User: The target is a LysM domain-containing protein from Eubacteriales.

Target sequence: MKYTIKKGDTLARISYRFKTPLKSIIYANNITSPDTINVGDTIIIPDEQDNPFAIEIITKNRILKLLSNDKVLKEYSVAVGKPSTPTPKGSWTIIKKGLWGEQFGGYFMQLSVPWGIYGIHGTNKPWSIGTRASNGCIRMYSNQAAEVYSIIPLNTPVLIY

Starting nanobody, numbered sequentially along the chain: EVQLLESGGGEVQPGGSLRLSCAASGFTLSNYNMSWYRQAPGKQREWVSVIFPSGRTVYAESVKGRFTISRDNAKNTLYLQMSSLRAEDTAVYYCAKAGGQRPSQSQYWGQGTLVTVKP

Predicted starting complex, target first:
Amino acid sequence: MKYTIKKGDTLARISYRFKTPLKSIIYANNITSPDTINVGDTIIIPDEQDNPFAIEIITKNRILKLLSNDKVLKEYSVAVGKPSTPTPKGSWTIIKKGLWGEQFGGYFMQLSVPWGIYGIHGTNKPWSIGTRASNGCIRMYSNQAAEVYSIIPLNTPVLIY
Amino acid sequence: EVQLLESGGGEVQPGGSLRLSCAASGFTLSNYNMSWYRQAPGKQREWVSVIFPSGRTVYAESVKGRFTISRDNAKNTLYLQMSSLRAEDTAVYYCAKAGGQRPSQSQYWGQGTLVTVKP
Repeated sequence: MKYTIKKGDTLARISYRFKTPLKSIIYANNITSPDTINVGDTIIIPDEQDNPFAIEIITKNRILKLLSNDKVLKEYSVAVGKPSTPTPKGSWTIIKKGLWGEQFGGYFMQLSVPWGIYGIHGTNKPWSIGTRASNGCIRMYSNQAAEVYSIIPLNTPVLIY
Repeated sequence: EVQLLESGGGEVQPGGSLRLSCAASGFTLSNYNMSWYRQAPGKQREWVSVIFPSGRTVYAESVKGRFTISRDNAKNTLYLQMSSLRAEDTAVYYCAKAGGQRPSQSQYWGQGTLVTVKP
């Protein structure tokens, strides 16, 4: 949704009021300095309809890119599937998010792959990051998975190639 | 209701060209990531190409430089121009819309169109 900053607003209060994580609002609007937000400014509060975020995963490089408005915000090293259980290349979306799954290190972001359950998630095997070690899911360091999880809404596009 | 109808498949000699079409209805095609996938006999379905709402395109390495994804927003139609076709390009080709109208829905698929590259 689009929102016009009113007197007395803070990003923290807007985040609470609209139930939208603060980092998601910050990254959606390229907010780099606290003084760039003024009364009367219009900001995007990310949701499933107004979603500036996308994820690209490059399996040969074992890299996940988080994008906003088609520009790379962050890059993360990831683990991808073993050659025998490859990560499914394709154009997907995030259809479900959950904090559970001890084998997933938490912060599970499920992909729209129709033939199996695949996701982006944290890991209890951080030594595997940067390798082809999973059964097809994309592993992140758990703190980095938490960051991505907090930023992206459902329906975020994910391209795996 | 979302519908995707692929057409334009057929038989072609190696090195030949085909243009596939995917007529979309029930949604505005240019608002979504639109993709082509293919499935050869006995193999898993594989991704071929995607076009983003912005018009940006990305290709699988196996087809880069030979295939071109495009769209006609006025006709609500997706295209795949295939050239320099090889025997390994023989497959049923599927048009796909990434995600449903609701965030929890899986991808939508067409029924597919068969491309056969003869020896």

All structures and outcomes here are model predictions, with no experimental test behind them.

What happens in the first round, with the binder replacements S35R, R56S and Q105K?

Advisor: Binder R56, in CDR2, forms a salt bridge with target E56, while S35 grazes target S91 and Q105 grazes target I95 and S112. The variant ranks worse, so the starting design remains the baseline. No reliable pose emerges. Losing the salt bridge may matter, but the three effects cannot be separated.

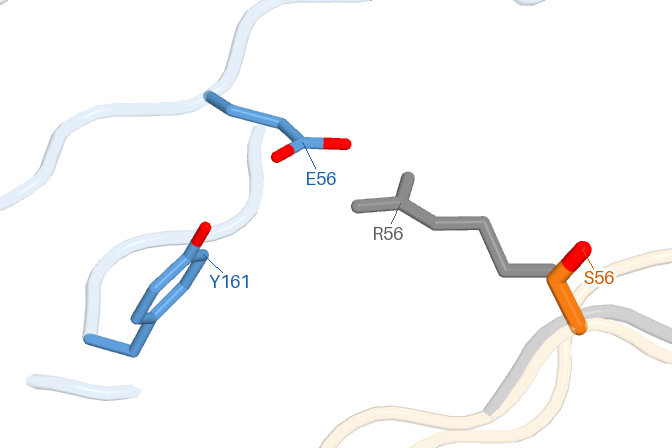
R56S is overlaid on the earlier pose beside target E56 and Y161, with the old side chain gray, the new one orange and target residues blue. Throughout, dashed lines are the polar contacts of just the one model drawn; only those that persist from model to model count as bonds in the text.

User: What about Q107I alone?

Advisor: Q107, in CDR3, hydrogen-bonds to the backbone of target S91 and rests against target W92. Predicted binding is reduced. The variant's placement is uncertain, but a nonpolar, beta-branched side chain may fit poorly beside that strand's exposed backbone.

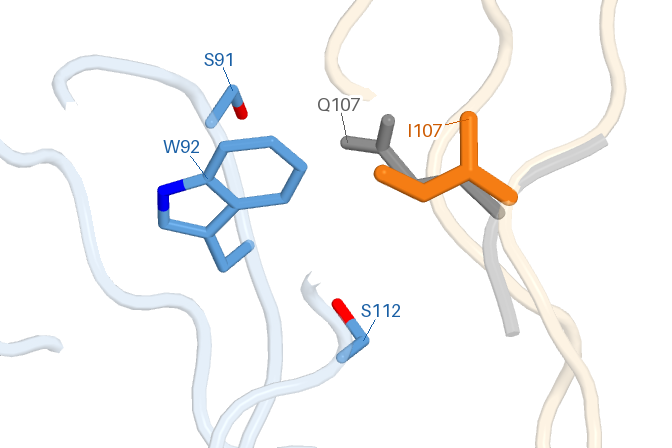
Q107I is shown with target S91, W92 and S112.

User: How do S54E, V58R and S104Y fare together?

Advisor: Binder V58 sits against target L159 and Y161, whereas S54 only brushes target D70, and S104 target I95. This combination is inferior by the score and has no dependable pose. Plausibly, arginine disturbs a hydrophobic contact, or glutamate is repelled by target D70.

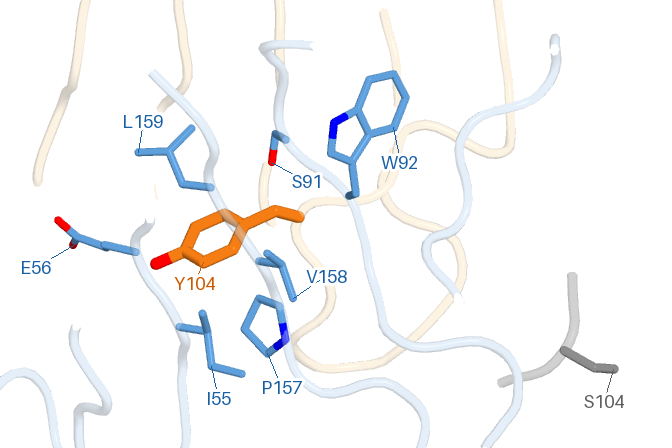
S104Y is overlaid on the earlier pose, with target residues including E56, W92 and L159.

User: And Q105Y, S106D and Q107H, side by side in CDR3?

Advisor: Q105 lightly touches target I95 and S112, S106 just reaches target S112, and Q107 engages target S91 and W92. The variant ranks far better and becomes the baseline.

Y105 hydrogen-bonds to target E48 and lies against target E48, I95, L154 and N155. H107 keeps the glutamine's contacts and adds a hydrogen bond to target S112, while D106 merely grazes target I95. Binder R102 also gains packing and a salt bridge with target E48. Tyrosine seems suited to this mixed patch, offering a ring to the nonpolar residues and a hydroxyl to the acid, though its contribution is not isolated.

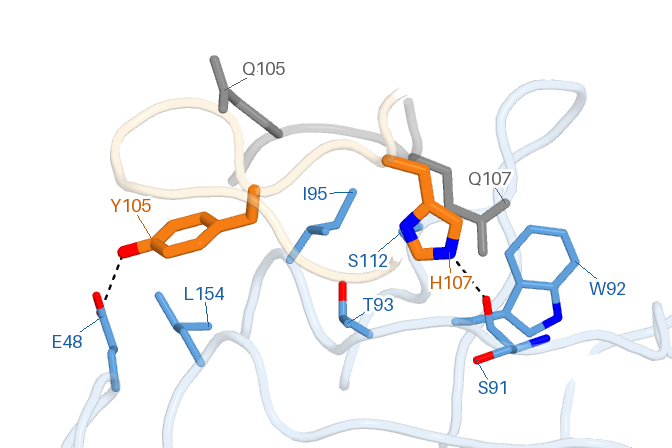
Q105Y and Q107H are shown with target residues including E48, W92, I95, S112 and L154.

User: From there, what do G99Y, G100S and D106N do?

Advisor: The backbone of binder G100 hydrogen-bonds to target N155. G99 skims target T93 and N155, and D106 skims target I95. Predicted binding is greatly reduced, and no trustworthy pose results. The glycines may allow a close approach or a loop shape that larger residues hinder.

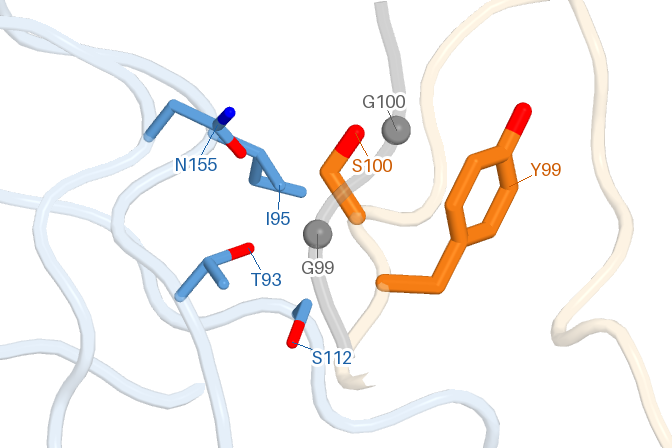
G99Y and G100S appear with target T93, I95, S112 and N155.

User: What does N33Y do in CDR1?

Advisor: N33 makes only glancing contact with target S91 and P157. The replacement is superior by the score and joins the baseline. Y33 settles against target P157, and aromatic rings often pair well with proline, which probably explains the gain. It comes despite lost packing of binder R102 on target E48 and binder W109 on target P114.

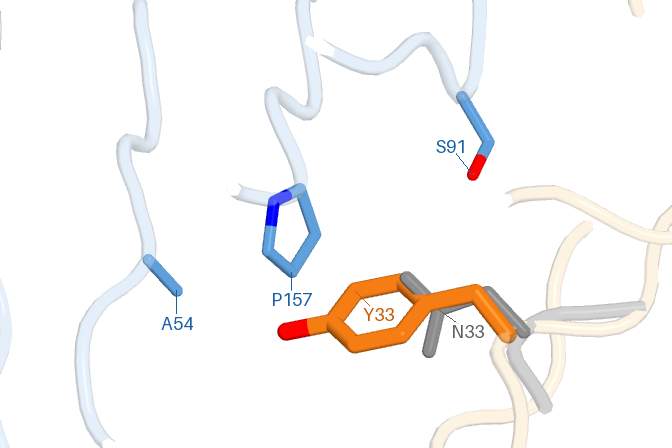
N33Y is shown with target A54, S91 and P157.

User: How does a round with R102L, Y105E and H107F turn out?

Advisor: R102 has its salt bridge to target E48, Y105 covers the patch around that same acid, and H107 contacts target W92 and S112. The result ranks far worse. There is no reliable pose to inspect, but these replacements remove several polar partners and could put a negative charge beside target E48.

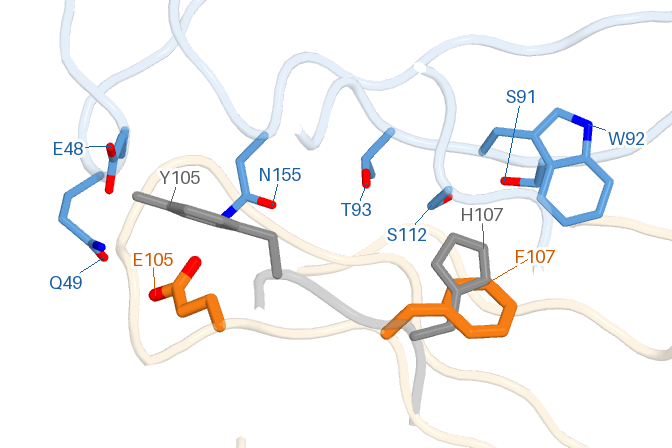
Y105E and H107F are overlaid on the earlier pose, with target residues including E48, W92 and S112.

User: What about V50S, R56S and G99N?

Advisor: V50 lies against target S91 and L159, R56 pairs with target E56, and G99 grazes target T93 and N155. By the score this variant is far inferior, and its placement is unresolved. Less hydrophobic contact, a missing salt bridge and a less flexible CDR3 could each contribute.

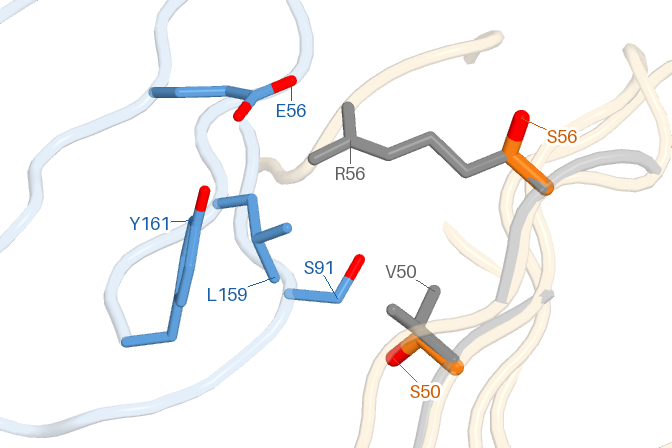
V50S and R56S are overlaid on the earlier pose, with target E56, S91, L159 and Y161.

User: And S104V, Y105L and H107A?

Advisor: S104 brushes target I95, Y105 contacts target E48, I95, L154 and N155, and H107 meets target W92 and S112. Predicted binding is sharply reduced, with no convincing pose. Leucine lacks tyrosine's hydroxyl and alanine offers little to target W92, so two anchors may weaken at once.

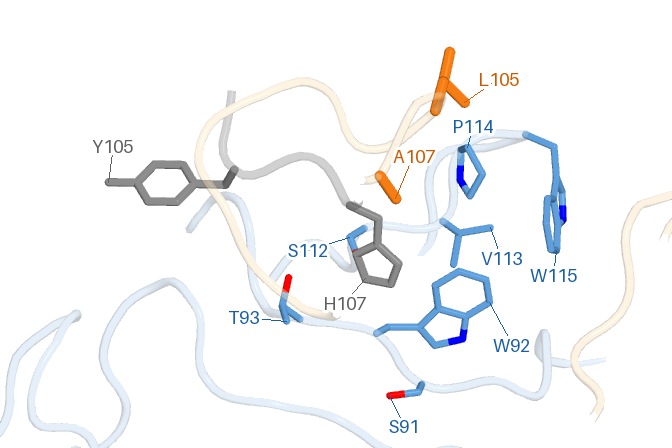
Y105L and H107A are overlaid on the earlier pose, with target residues including S91, W92 and S112.

User: What follows from S35T, S104R and Y105D?

Advisor: The two serines scarcely reach target S91 and I95, respectively, while Y105 has broad packing and its hydrogen bond to target E48. This design ranks far worse and cannot be placed with confidence. Aspartate is a reasonable suspect, being short and charged like target E48, although the other replacements may share the blame.

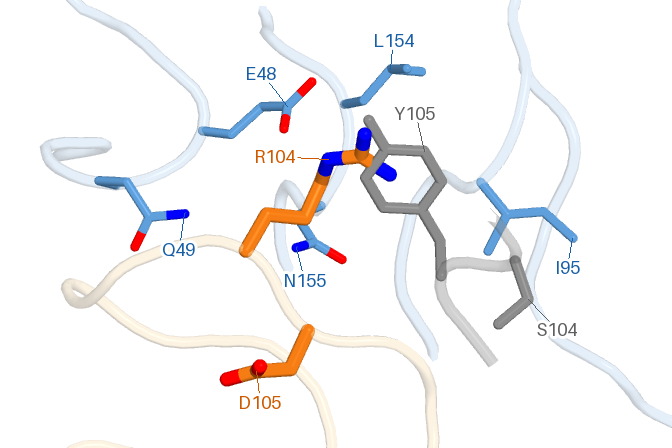
Y105D and S104R are overlaid on the earlier pose, with target residues including E48, I95 and L154.

User: How about G100R, Y105G and H107N?

Advisor: All three old residues make hydrogen bonds: G100 to target N155, Y105 to target E48, and H107 to target S112. The two rings also supply packing. The variant is far inferior by the score. Its pose is uncertain, but stripping away the tyrosine side chain and crowding a glycine site are both plausible costs.

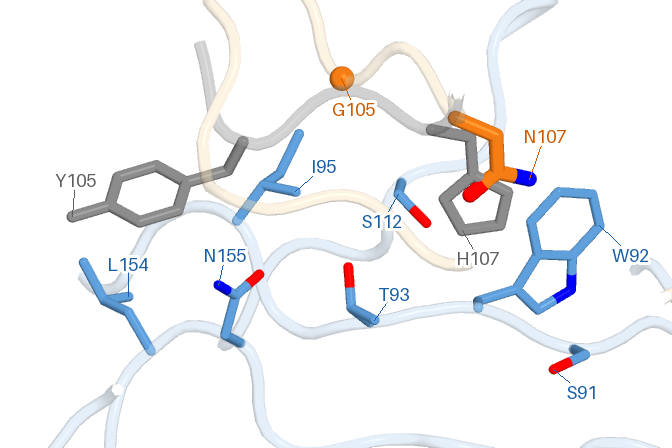
Y105G and H107N are overlaid on the earlier pose, with target residues including W92, I95, S112 and N155.

User: What does P103S do by itself?

Advisor: In this baseline, binder P103 has no consistent contact with the target. Predicted binding is greatly reduced. S103 has none either, and binder Y105 gains a backbone hydrogen bond to target T93, so the contacts do not explain the drop.

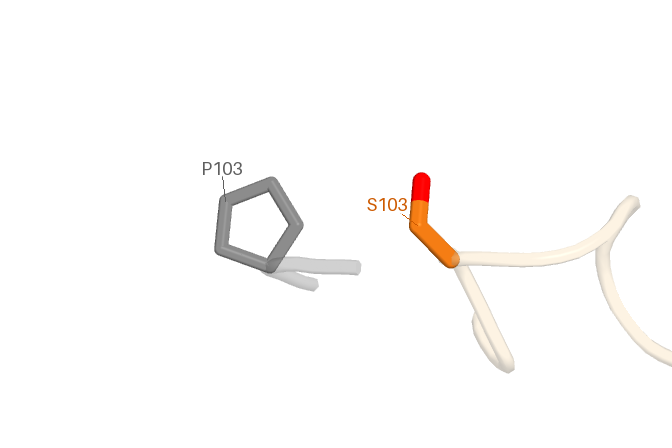
P103S is shown with the old binder overlaid on the new pose and no target residue close enough to draw.

User: And N31K, Y33L and G99D?

Advisor: N31 makes no lasting target contact, Y33 rests on target P157, and G99 skims target T93 and N155. The combination ranks worse.

Each new residue behaves much like its predecessor. Elsewhere, binder S54 and R56 gain contacts with target D70, and Y105 a backbone hydrogen bond to target T93. However, V50 loses its packing on target S91 and H107 its hydrogen bond to target S112, and these losses may outweigh the gains.

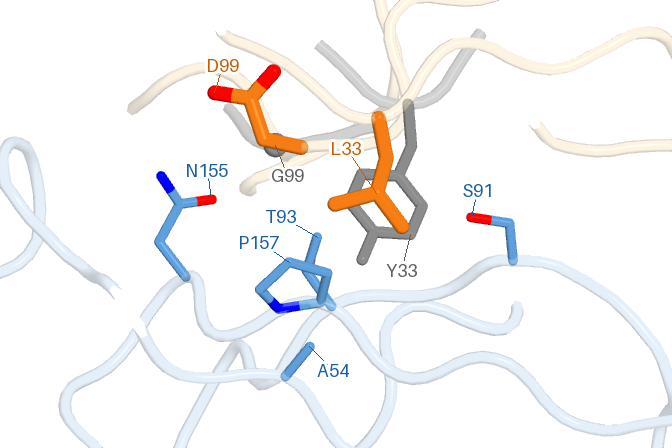
Y33L and G99D appear with target A54, S91, T93, N155 and P157.

User: What happens with F52V, P103S and H107Q?

Advisor: F52 leans on target L159, P103 has no regular target partner, and H107 contacts target W92 and S112. Predicted binding is greatly improved, and all three replacements enter the baseline.

V52 only grazes target D70, but binder S54 now packs against that aspartate and R56 forms a salt bridge with it. Q107 hydrogen-bonds to the backbone of target S91 and rests on target W92, while Y105 adds a backbone hydrogen bond to target T93. V50 loses its packing on target S91, and R102 its salt bridge to target E48.

A smaller residue at 52 may help CDR2 settle near target D70, though no single replacement can take the credit. P103S is harmful alone, so its effect may depend on the other two or be outweighed by them.

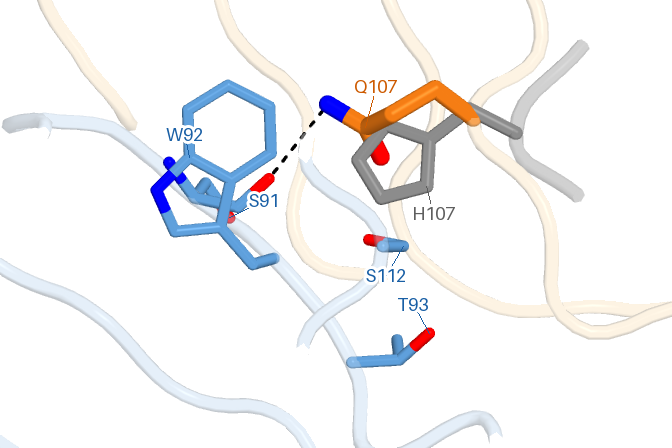
H107Q is shown with target S91, W92, T93 and S112.

User: How do V52M, S103P and Q107Y compare with that?

Advisor: V52 brushes target D70, S103 has no consistent target contact, and Q107 engages target S91 and W92. The variant is inferior by the score.

Y107 preserves both contacts, M52 lightly touches target E56 and L159, and R102 regains its salt bridge to target E48. However, binder S54 and R56 lose their hold on target D70, which is the likeliest visible cost.

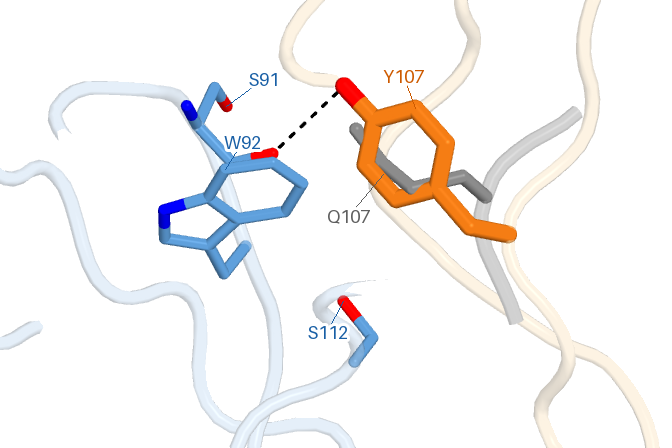
Q107Y appears with target S91, W92 and S112.

User: What about Y33T, V52K and Y105W?

Advisor: Y33 sits on target P157 and V52 grazes target D70. Y105 fills its patch, hydrogen-bonding to target E48 and T93. This round ranks far worse.

K52 forms salt bridges with target E56 and D70, but T33 only skims target S91, W105 keeps just the packing on target N155, and S54 stops packing against target D70. The new charge pairs apparently cannot make up for those losses, and the larger ring does not reproduce tyrosine's contacts.

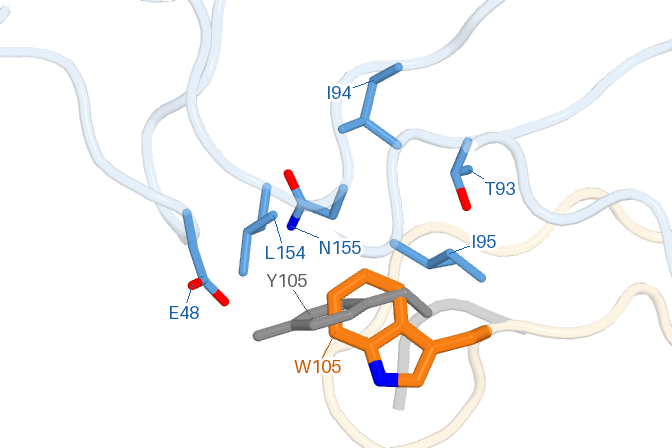
Y105W is shown with target residues including E48, T93, I95, L154 and N155.

User: And G99Y on its own?

Advisor: G99 makes faint contact with target T93 and N155. Predicted binding is strongly reduced. Y99 packs against target T93, N155 and P157, but G100 loses its backbone hydrogen bond to target N155, and Y105 loses both its hydrogen bond and its packing with target E48. The added bulk probably pushes CDR3 out of position.

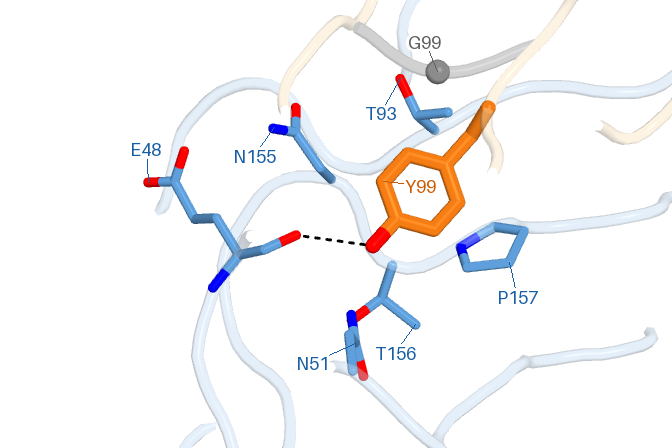
G99Y appears with target residues including E48, T93, N155 and P157.

User: Which design ranks best overall?

Advisor: It is the baseline carrying N33Y, F52V, P103S, Q105Y and S106D, with glutamine back at 107. It ranks far better than the start, and its interface is predicted with confidence.

Its sequence is: EVQLLESGGGEVQPGGSLRLSCAASGFTLSNYYMSWYRQAPGKQREWVSVIVPSGRTVYAESVKGRFTISRDNAKNTLYLQMSSLRAEDTAVYYCAKAGGQRSSYDQYWGQGTLVTVKP

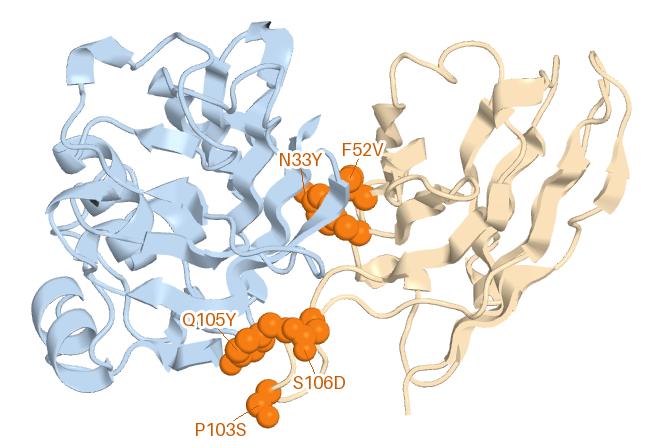
The whole final complex is shown with the target pale blue, the binder pale orange and the side chains that differ from the start as orange spheres.

User: What does this target want from a binder?

Advisor: The predictions favor an aromatic and hydrophobic core against the target's strands. Framework Y37 covers target G90 and W92 and hydrogen-bonds to the backbone of target S91. Binder W47 and V58 meet target L159 and Y161, with V50 also on L159.

In CDR3, they favor tyrosine at 105, spanning target E48, I95, L154 and N155, and glutamine at 107 beside target S91 and W92, where histidine also fits. Small residues suit binder 98 to 100, with A98 against target S91 and the G100 backbone bonded to target N155. In CDR1, they favor tyrosine at 33 over target P157. In CDR2, they favor a small polar S54 at target D70 and a positive R56 bridging target E56 and D70, alongside a compact V52.

They disfavor bulk at binder 99 and isoleucine at 107. Variants that give up Y105 or R56 also rank worse, although those always carry other replacements. Position 103 calls for caution, since changing it can alter predicted binding greatly even when it makes no consistent contact with the target.